# Tuning an antibody against a Rhodobacterales ABM domain

The target is an ABM domain-containing protein from Rhodobacterales.

Target sequence: MTQQVAETVTFTLNAGVTPEQFITLSQASEGFVRSNPGFVFRRLSCGSDGSWTDTVIWKDMQTALEVADSFGKQDFAPALMAAIAPDSVSIRHETILWTLAPN

Starting antibody Fv, numbered sequentially along each chain: VH: QVQLVQSGAEVKKPGASVKVSCKASGYTFTDYFMNWVRQAPRQGLEWMGMILPGNGKTRYAQKFKDRVTMTRDTSTSTVYMELSSLRSEDTAVYYCARNGPGKLFGNMLEYWGQGTLVTVSS VL: DIVMTQTPLSLSVTPGQPASISCRSSESLDISDGYAYLYWYLHKPGQPPQLLIYLVSYRYSGVPDRFSGSGSGTDFTLKISRVEAEDVGVYYCMQSHDYPYTFGGGTKVEIK

The predicted pose of the binder on its target:
């Protein structure tokens, strides 16, 4: 894998959606993401300001873009779409140029 | 602050081509599909196709496949739609419209440009 | 192509009265129970189209709660509980279930 891609999605939740509810909704996507052979890593985080970040690392840009095109068509997607404020969403794809991880 | 600003009105003769531009700002240009939709006088909206600026991948409605070309310039964050072999039936307002963010909301036309009137007359 | 059929073609409504617009698709738009790739747009005179409703029933940001959407499968409805002067324009349903994306023929809403 010569050029992995970081997909970063930032967003806020619709009123009445708790962090616990949202984590459960997000976990419903685990099988779809994990089964993709280009999947490398994922984390979901929330800042103190209520802003959420979902970060996924894919093996290449083609994989990242194909998944982004198909993710919203999956059985778990409508409940996520109902939980997220669509005008708050930002998505970026960036080529990963350097990585440091523990041994 | 997403903005889509289109080029000005065009008057063309039958058989000519037209190239309409759509300049995007306020978001990461390469990561969202841009669509073209047109509306002829007293008619409804018609989807023509879309392009992903990050890799130039296009999808065209079959009706336009032989006459439409969509391109982009990432250095200026601008998408272009070129329609060739124009006929009077191509007289319409042409809109660029950005998809919602990929993954979940990539199946909706979230933000629209102001429209570009193309008039085809002899 | 999925054909989208809207009825009525036009509505003339007294201010403050309800309006209802029907949209039918030639194929099911369902993703899962209660969800479908069905959207509503409003095209006001002199403005570009604007998104009102996504995923059948969810209001886009800034859309007043007098707008509501419902339906499943092939039959969908947009309701305006109390029509106001600013609601004048042509309403379109759109599907993104399959390419090409297709719109209904439009329903013109006017104030009487």
């Amino acid at each position: 894998m010569t050029q992995q891609v970081a997909e970063t999605v930032t967003f806020t939740l619709n009123a009445g959606v708790t962090p616990e509810q949202f984590i459960t909704l997000s976990q419903a996507s685990e099988g779809f993401v994990r089964s993709n052979p280009g999947f490398v890593f994922r984390r979901l985080s929330c800042g103190s300001d209520g802003s959420w970040t979902d970060t996924v690392i894919w093996k290449d840009m083609q994989t990242a873009l194909e998944v982004a095109d198909s993710f919203g068509k999956q059985d778990f997607a409508p409940a996520l779409m109902a939980a997220i404020a669509p005008d708050s969403v930002s998505i970026r794809h960036e080529t990963i140029l350097w990585t440091l991880a523990p041994n | 602050q997403v903005q889509l600003v289109q080029s000005g009105a065009e008057v063309k003769k039958p058989g000519a081509s037209v190239k309409v531009s759509c300049k995007a700002s306020g978001y990461t240009f390469t990561d969202y599909f841009m669509n073209w939709v047109r509306q002829a006088p007293r008619q409804g909206l018609e989807w023509m196709g879309m392009i992903l600026p990050g890799n130039g991948k296009t999808r065209y409605a079959q009706k336009f496949k032989d006459r439409v070309t969509m391109t982009r310039d990432t250095s200026t964050s601008t998408v272009y739609m070129e329609l060739s072999s124009l006929r009077s039936e191509d007289t319409a307002v042409y809109y660029c419209a950005r998809n919602g963010p990929g993954k979940l909301f990539g199946n909706m036309l979230e933000y629209w440009g102001q429209g570009t009137l193309v008039t085809v007359s002899s | 192509d999925i054909v989208m059929t809207q009825t009525p073609l036009s509505l003339s409504v007294t201010p403050g009265q309800p309006a209802s617009i029907s949209c039918r698709s030639s194929e099911s738009l369902d993703i899962s129970d209660g969800y479908a790739y069905l959207y509503w747009y409003l095209h006001k005179p002199g403005q570009p189209p604007q998104l009102l409703i996504y995923l059948v029933s969810y209001r886009y940001s800034g859309v007043p709660d007098r707008f509501s959407g419902s339906g499943s499968g092939t039959d969908f409805t947009l309701k305006i509980s109390r029509v106001e002067a600013e609601d004048v324009g042509v309403y379109y349903c759109m599907q993104s279930h399959d390419y090409p994306y297709t719109f209904g023929g439009g329903t013109k809403v006017e104030i009487k």

All structures and effects on binding described here are computed predictions, not measurements.

## Design 1: heavy-chain F33->Y

Heavy-chain F33, in CDR-H1, only grazes target D69. With tyrosine in its place, the modelled interface improves. Y33 now rests against D69, probably because a hydroxyl-tipped ring suits an acidic neighbour better than a bare one. This design becomes the parent, the best so far, which later designs build on and are compared with until one surpasses it.

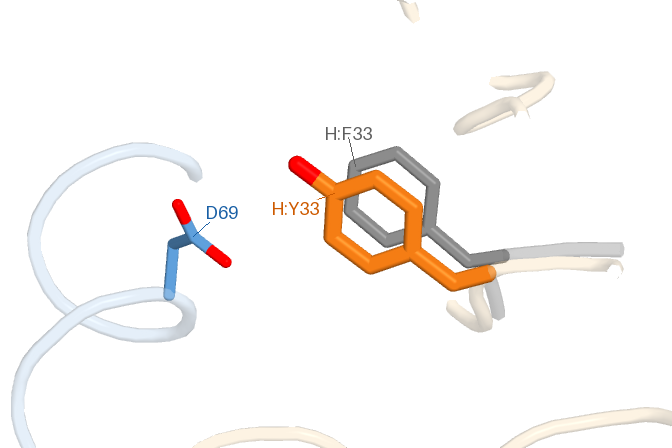
Heavy-chain F33->Y beside target D69, with the old side chain gray, the new one orange and the target blue. In every panel, a dashed line is a polar contact in that particular model; the text counts only contacts that most of the models share.

## Design 2: heavy-chain E110->Y

In CDR-H3, heavy-chain E110 brushes target P86 and D87. Tyrosine leaves the modelled interface about the same, and the parent stays. The ring is no more engaged than the glutamate was. Elsewhere, light-chain Y99 meets target K73 while CDR-H1 loses hydrogen bonds to the target backbone, shifts that may cancel out.

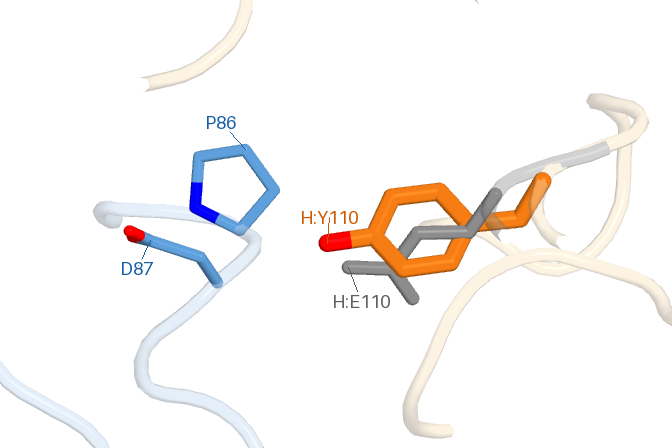
Heavy-chain E110->Y with target P86 and D87.

## Design 3: heavy-chain F105->V

Heavy-chain F105, also in CDR-H3, lies on a hydrophobic patch of target M81, I84, P86 and V89. When it shrinks to valine, the modelled interface deteriorates sharply. V105 reaches only M81 and P86, and neighbouring heavy-chain L104 trades target F71 and A77 for V9, F11 and I84. The large ring seems both to cover the patch and to position the loop.

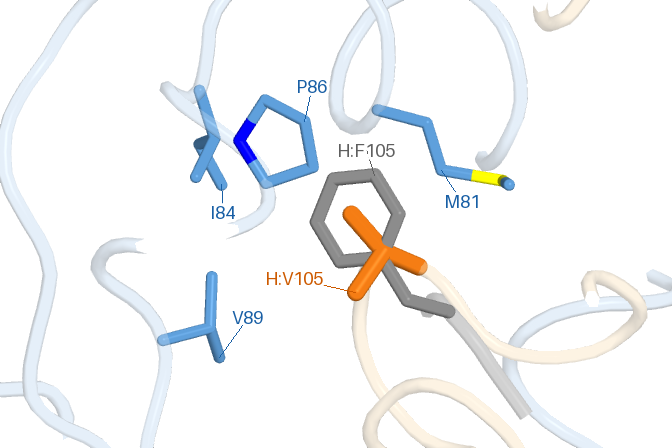
Heavy-chain F105->V with target M81, I84, P86 and V89.

## Design 4: heavy-chain Y32->L and M108->Y

Heavy-chain Y32 in CDR-H1 leans on target I91 and hydrogen-bonds to its backbone, while heavy-chain M108 in CDR-H3 contacts target P86. Changing them to leucine and tyrosine makes the modelled interface deteriorate badly. L32 keeps the packing but has no hydroxyl for the bond, and Y108 finds no stable partner. Either change could be responsible.

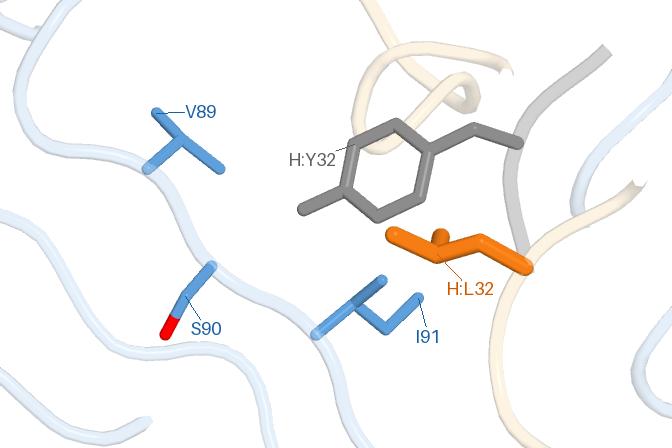
Heavy-chain Y32->L with target V89, S90 and I91.

## Design 5: light-chain I31->V

Light-chain I31, in CDR-L1, sits against target P78. Trimmed to valine, it gives an essentially unchanged modelled interface, so the parent keeps isoleucine. V31 still reaches P78, suggesting that the extra carbon contributes little.

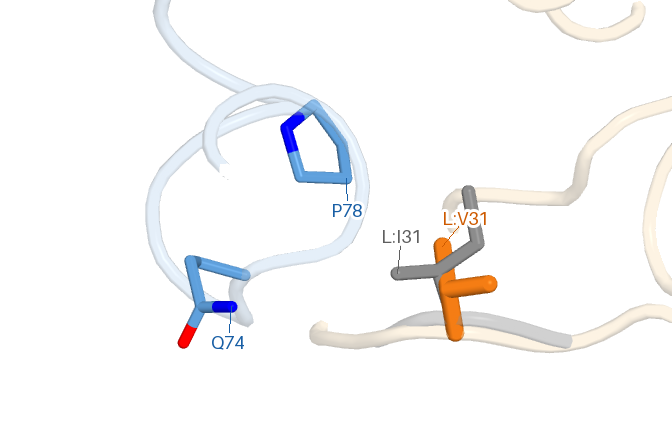
Light-chain I31->V with target Q74 and P78.

## Design 6: heavy-chain L52->D

Aspartate replaces heavy-chain L52, a CDR-H2 residue touching target L65. The modelled interface deteriorates. D52 makes no lasting contact, and heavy-chain K103 loses its salt bridge to target D54. A short, charged side chain is probably a poor match for the target's greasy leucine.

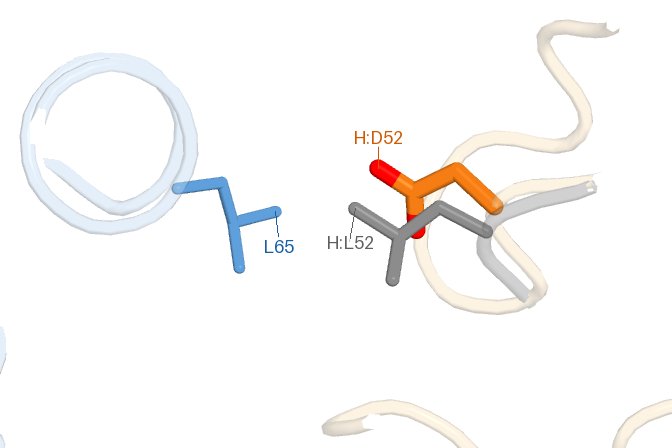
Heavy-chain L52->D with target L65.

## Design 7: heavy-chain Y33->V

The parent's heavy-chain Y33 rests against target D69. With valine here, the modelled interface deteriorates. V33 no longer holds on to the target, most likely because it is too short to span the gap.

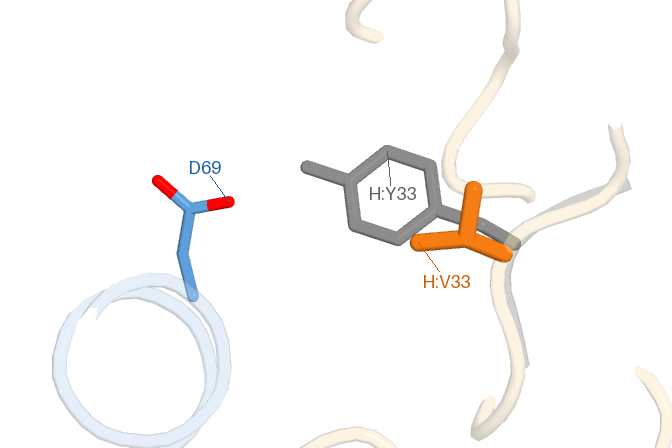
Heavy-chain Y33->V with target D69.

## Design 8: heavy-chain M108->F

This time heavy-chain M108, which contacts target P86, changes alone, to phenylalanine. The modelled interface deteriorates severely. No reliable binding position emerges, so contacts cannot explain the result. One possibility, consistent with design 4, is that a rigid ring does not fit where flexible methionine does.

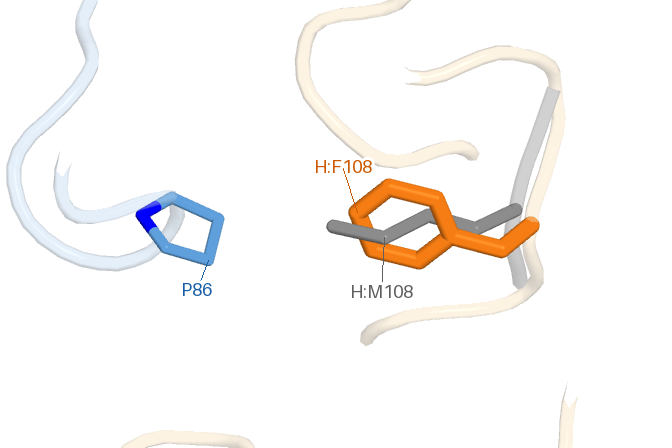
Heavy-chain M108->F, laid onto the parent's pose, with target P86.

## Design 9: heavy-chain F105->P

Proline takes the place of heavy-chain F105, the ring covering target M81, I84, P86 and V89. A large deterioration of the modelled interface follows, and the antibody's placement is too uncertain to assign contacts. Like valine, proline presumably cannot cover the patch, and it may also distort the loop.

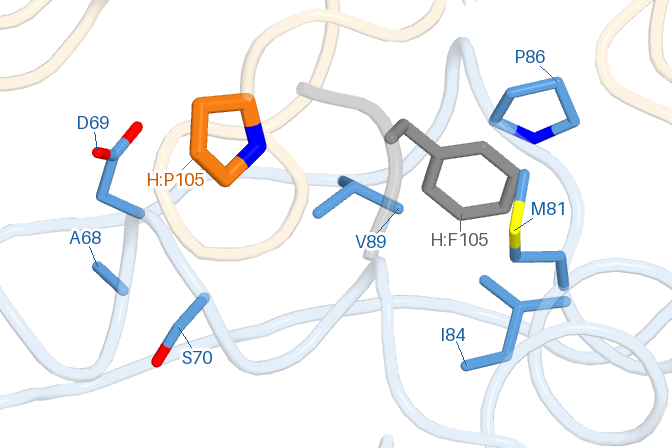
Heavy-chain F105->P, laid onto the parent's pose, with target residues including M81, I84, P86 and V89.

## Design 10: heavy-chain G54->N

Heavy-chain G54, in CDR-H2, has no consistent contact with the target. When it becomes asparagine, the modelled interface improves. N54 reaches target M61 and L65, apparently using helix surface that glycine leaves uncovered, although heavy-chain M108 slips away from target P86. The new parent carries heavy-chain Y33 and N54.

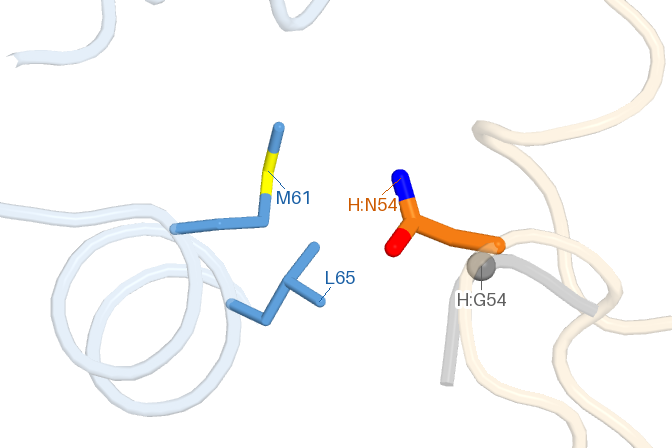
Heavy-chain G54->N with target M61 and L65.

## Design 11: light-chain Y54->F

Light-chain Y54 is a framework residue lying against target P86, and phenylalanine removes its hydroxyl. The modelled interface deteriorates steeply. F54 still meets P86, so the local contact does not explain the drop. The cause may be indirect: light-chain Y60 loses target D87, and heavy-chain Y33 loses the hydrogen bond it makes to target D69 in the parent.

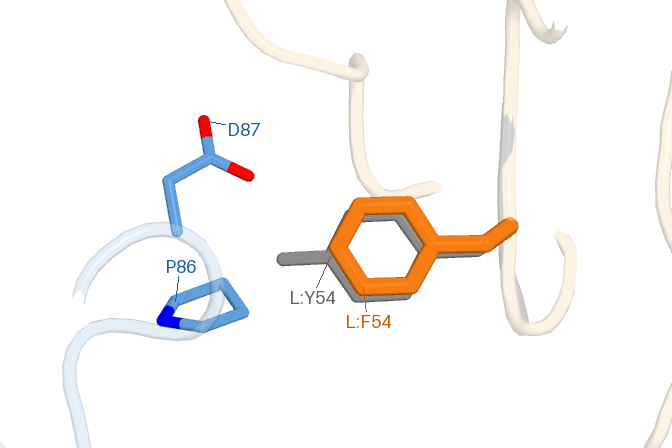
Light-chain Y54->F with target P86 and D87, the parent laid onto the new pose.

## Design 12: heavy-chain D31->M

In CDR-H1, heavy-chain D31 touches target I91 and R92 and hydrogen-bonds to the side chain and backbone of target H93. With methionine, the modelled interface deteriorates greatly. M31 contacts target L65 and H93 without those bonds, while heavy-chain Y32 and Y33 lose their packing on target I91 and D69. Aspartate's polar grip probably steadies this whole stretch of loop.

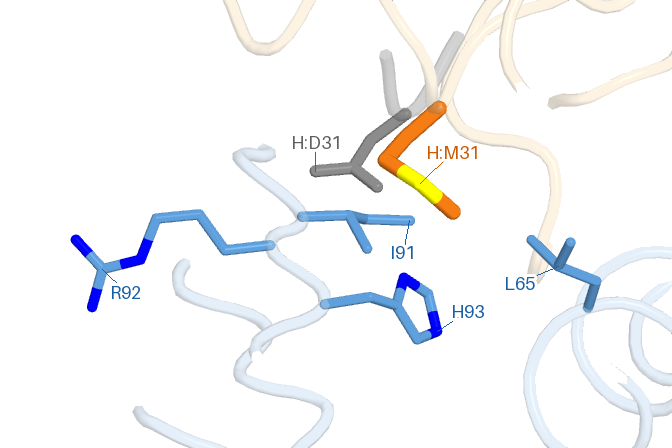
Heavy-chain D31->M with target L65, I91, R92 and H93.

## Design 13: light-chain S32->T

Light-chain S32, in CDR-L1, skims target D75 and P78. The modelled interface holds about level with threonine, and the change is not kept. T32 does settle against D75 and hydrogen-bond to its backbone, but a new bond may gain little if it merely replaces one to water.

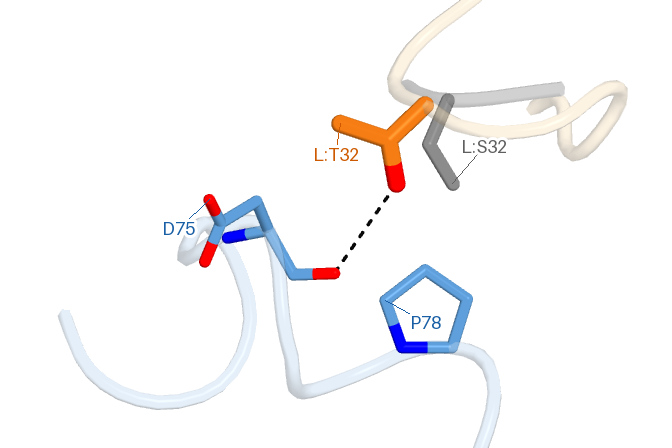
Light-chain S32->T with target D75 and P78.

## Design 14: light-chain L55->I

Light-chain L55, in CDR-L2, contacts target M81. Switching to isoleucine makes no real difference to the modelled interface, and leucine stays. I55 keeps the contact, so either hydrophobic shape appears to serve.

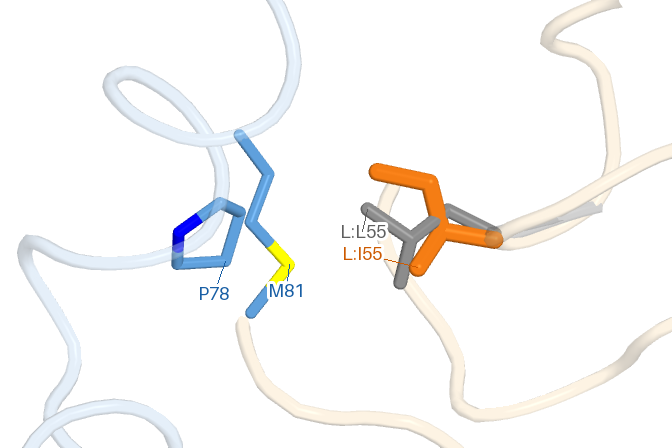
Light-chain L55->I with target P78 and M81.

## Design 15: heavy-chain E110->M and light-chain Y37->F

Heavy-chain E110 lies at the fringe of target P86 and D87, and light-chain Y37 in CDR-L1 hydrogen-bonds to the backbone of target G72. With methionine and phenylalanine respectively, the modelled interface improves, and both changes join the parent. M110 packs against D87, while F37 gives up the bond and lies along target K73. Removing a negative charge near D87 could help, but tyrosine does that in design 2 without benefit. Neither change can be credited alone.

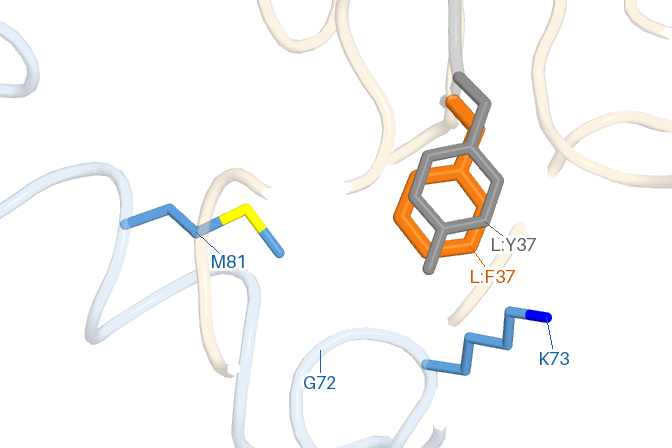
Light-chain Y37->F with target G72, K73 and M81.

## Design 16: heavy-chain Y111->N and light-chain Y60->W

Heavy-chain Y111 in CDR-H3 scarcely reaches target D87, whereas light-chain Y60 in CDR-L2 covers target P86 and D87. After the switch to asparagine and tryptophan, the modelled interface deteriorates heavily. N111 has no regular partner, W60 retains only P86, and CDR-H1 loses hydrogen bonds to target I91 and D69. Disturbing this corner may shift the whole antibody, though the two effects cannot be separated.

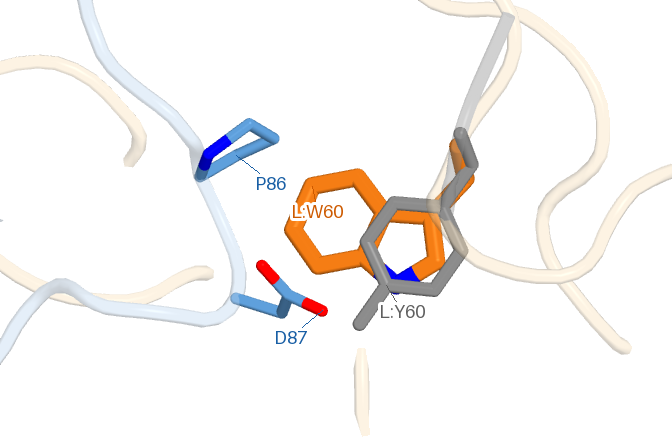
Light-chain Y60->W with target P86 and D87.

## Design 17: heavy-chain K103->Y

Heavy-chain K103, in CDR-H3, forms salt bridges with target E7 and D54, close to the target's positive R42. It also contacts target F71 and I91, and its backbone bonds to those of target A68 and G72. Tyrosine causes the modelled interface to deteriorate. Y103 touches target V9 and F71 and keeps the G72 bond, but the salt bridges and A68 bond are gone. Pairing with the acids seems worth more than relieving any repulsion from R42.

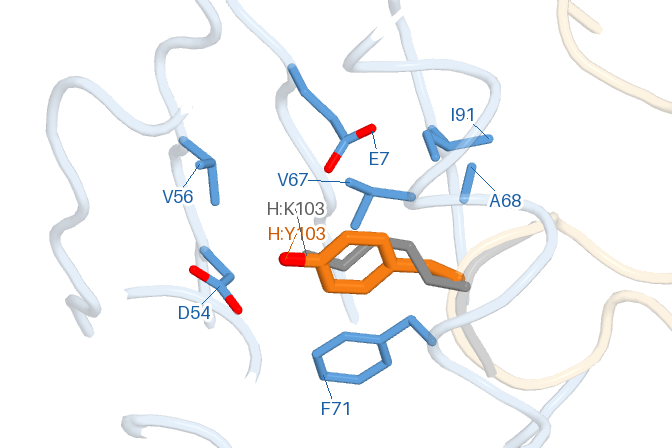
Heavy-chain K103->Y with target residues including E7, D54, A68, F71 and I91.

## Design 18: heavy-chain D31->M and Y33->R

Heavy-chain D31 touches target R92 and hydrogen-bonds to H93, while heavy-chain Y33 packs against and bonds to target D69. With methionine and arginine in their places, the modelled interface deteriorates sharply. M31 contacts only target L65, and R33 hardly meets D69 despite their opposite charges. D31->M is already costly alone in design 12, so arginine's share is unclear, but it offers no rescue.

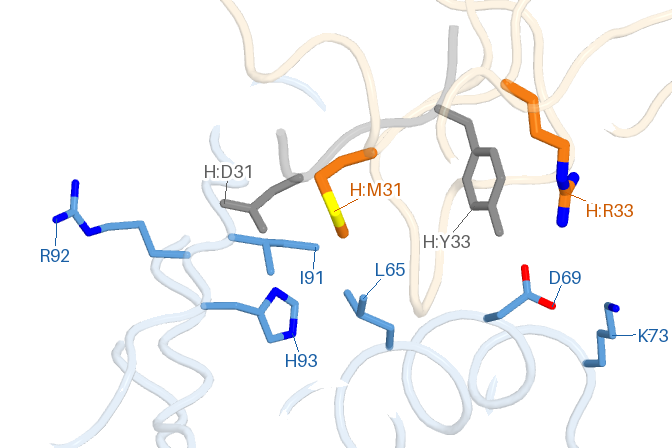
Heavy-chain D31->M and Y33->R with target L65, D69, K73, I91, R92 and H93.

## What this target wants from a binder

The best overall is design 15, carrying heavy-chain F33->Y, G54->N and E110->M plus light-chain Y37->F. Its modelled interface is confidently predicted and improves greatly on the start.

Final sequence: VH: QVQLVQSGAEVKKPGASVKVSCKASGYTFTDYYMNWVRQAPRQGLEWMGMILPNNGKTRYAQKFKDRVTMTRDTSTSTVYMELSSLRSEDTAVYYCARNGPGKLFGNMLMYWGQGTLVTVSS VL: DIVMTQTPLSLSVTPGQPASISCRSSESLDISDGYAFLYWYLHKPGQPPQLLIYLVSYRYSGVPDRFSGSGSGTDFTLKISRVEAEDVGVYYCMQSHDYPYTFGGGTKVEIK

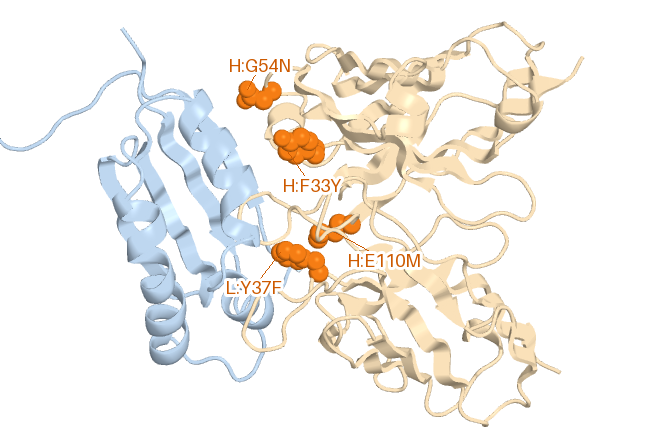
The final complex, with the target pale blue, the antibody pale orange and side chains that differ from the start as orange spheres.

In CDR-H3, the predictions favor a positive charge next to hydrophobic bulk. Heavy-chain K103 pairs with target E7 and D54, and heavy-chain F105 spreads a large ring over target M81, I84, P86 and V89. Between them, L104 nestles against target F71, A77, L80 and M81, though no design varies it.

Around that core, they favor heavy-chain side chains matched to their neighbours: aspartate at 31 to bond with target H93, tyrosines at 32 and 33 to reach target I91 and D69, and leucine at 52 with asparagine at 54 against target L65. Near target P86 and D87, they favor keeping heavy-chain M108, light-chain Y54 with its hydroxyl and, less certainly, light-chain Y60. Heavy-chain M110 and light-chain F37 are supported only as a pair, while light-chain positions 31, 32 and 55 tolerate conservative swaps.

On the heavy chain, the predictions argue against small side chains at 33 or 105, an aromatic ring at 108, an acid at 52, and giving up the polar contacts of D31 or K103.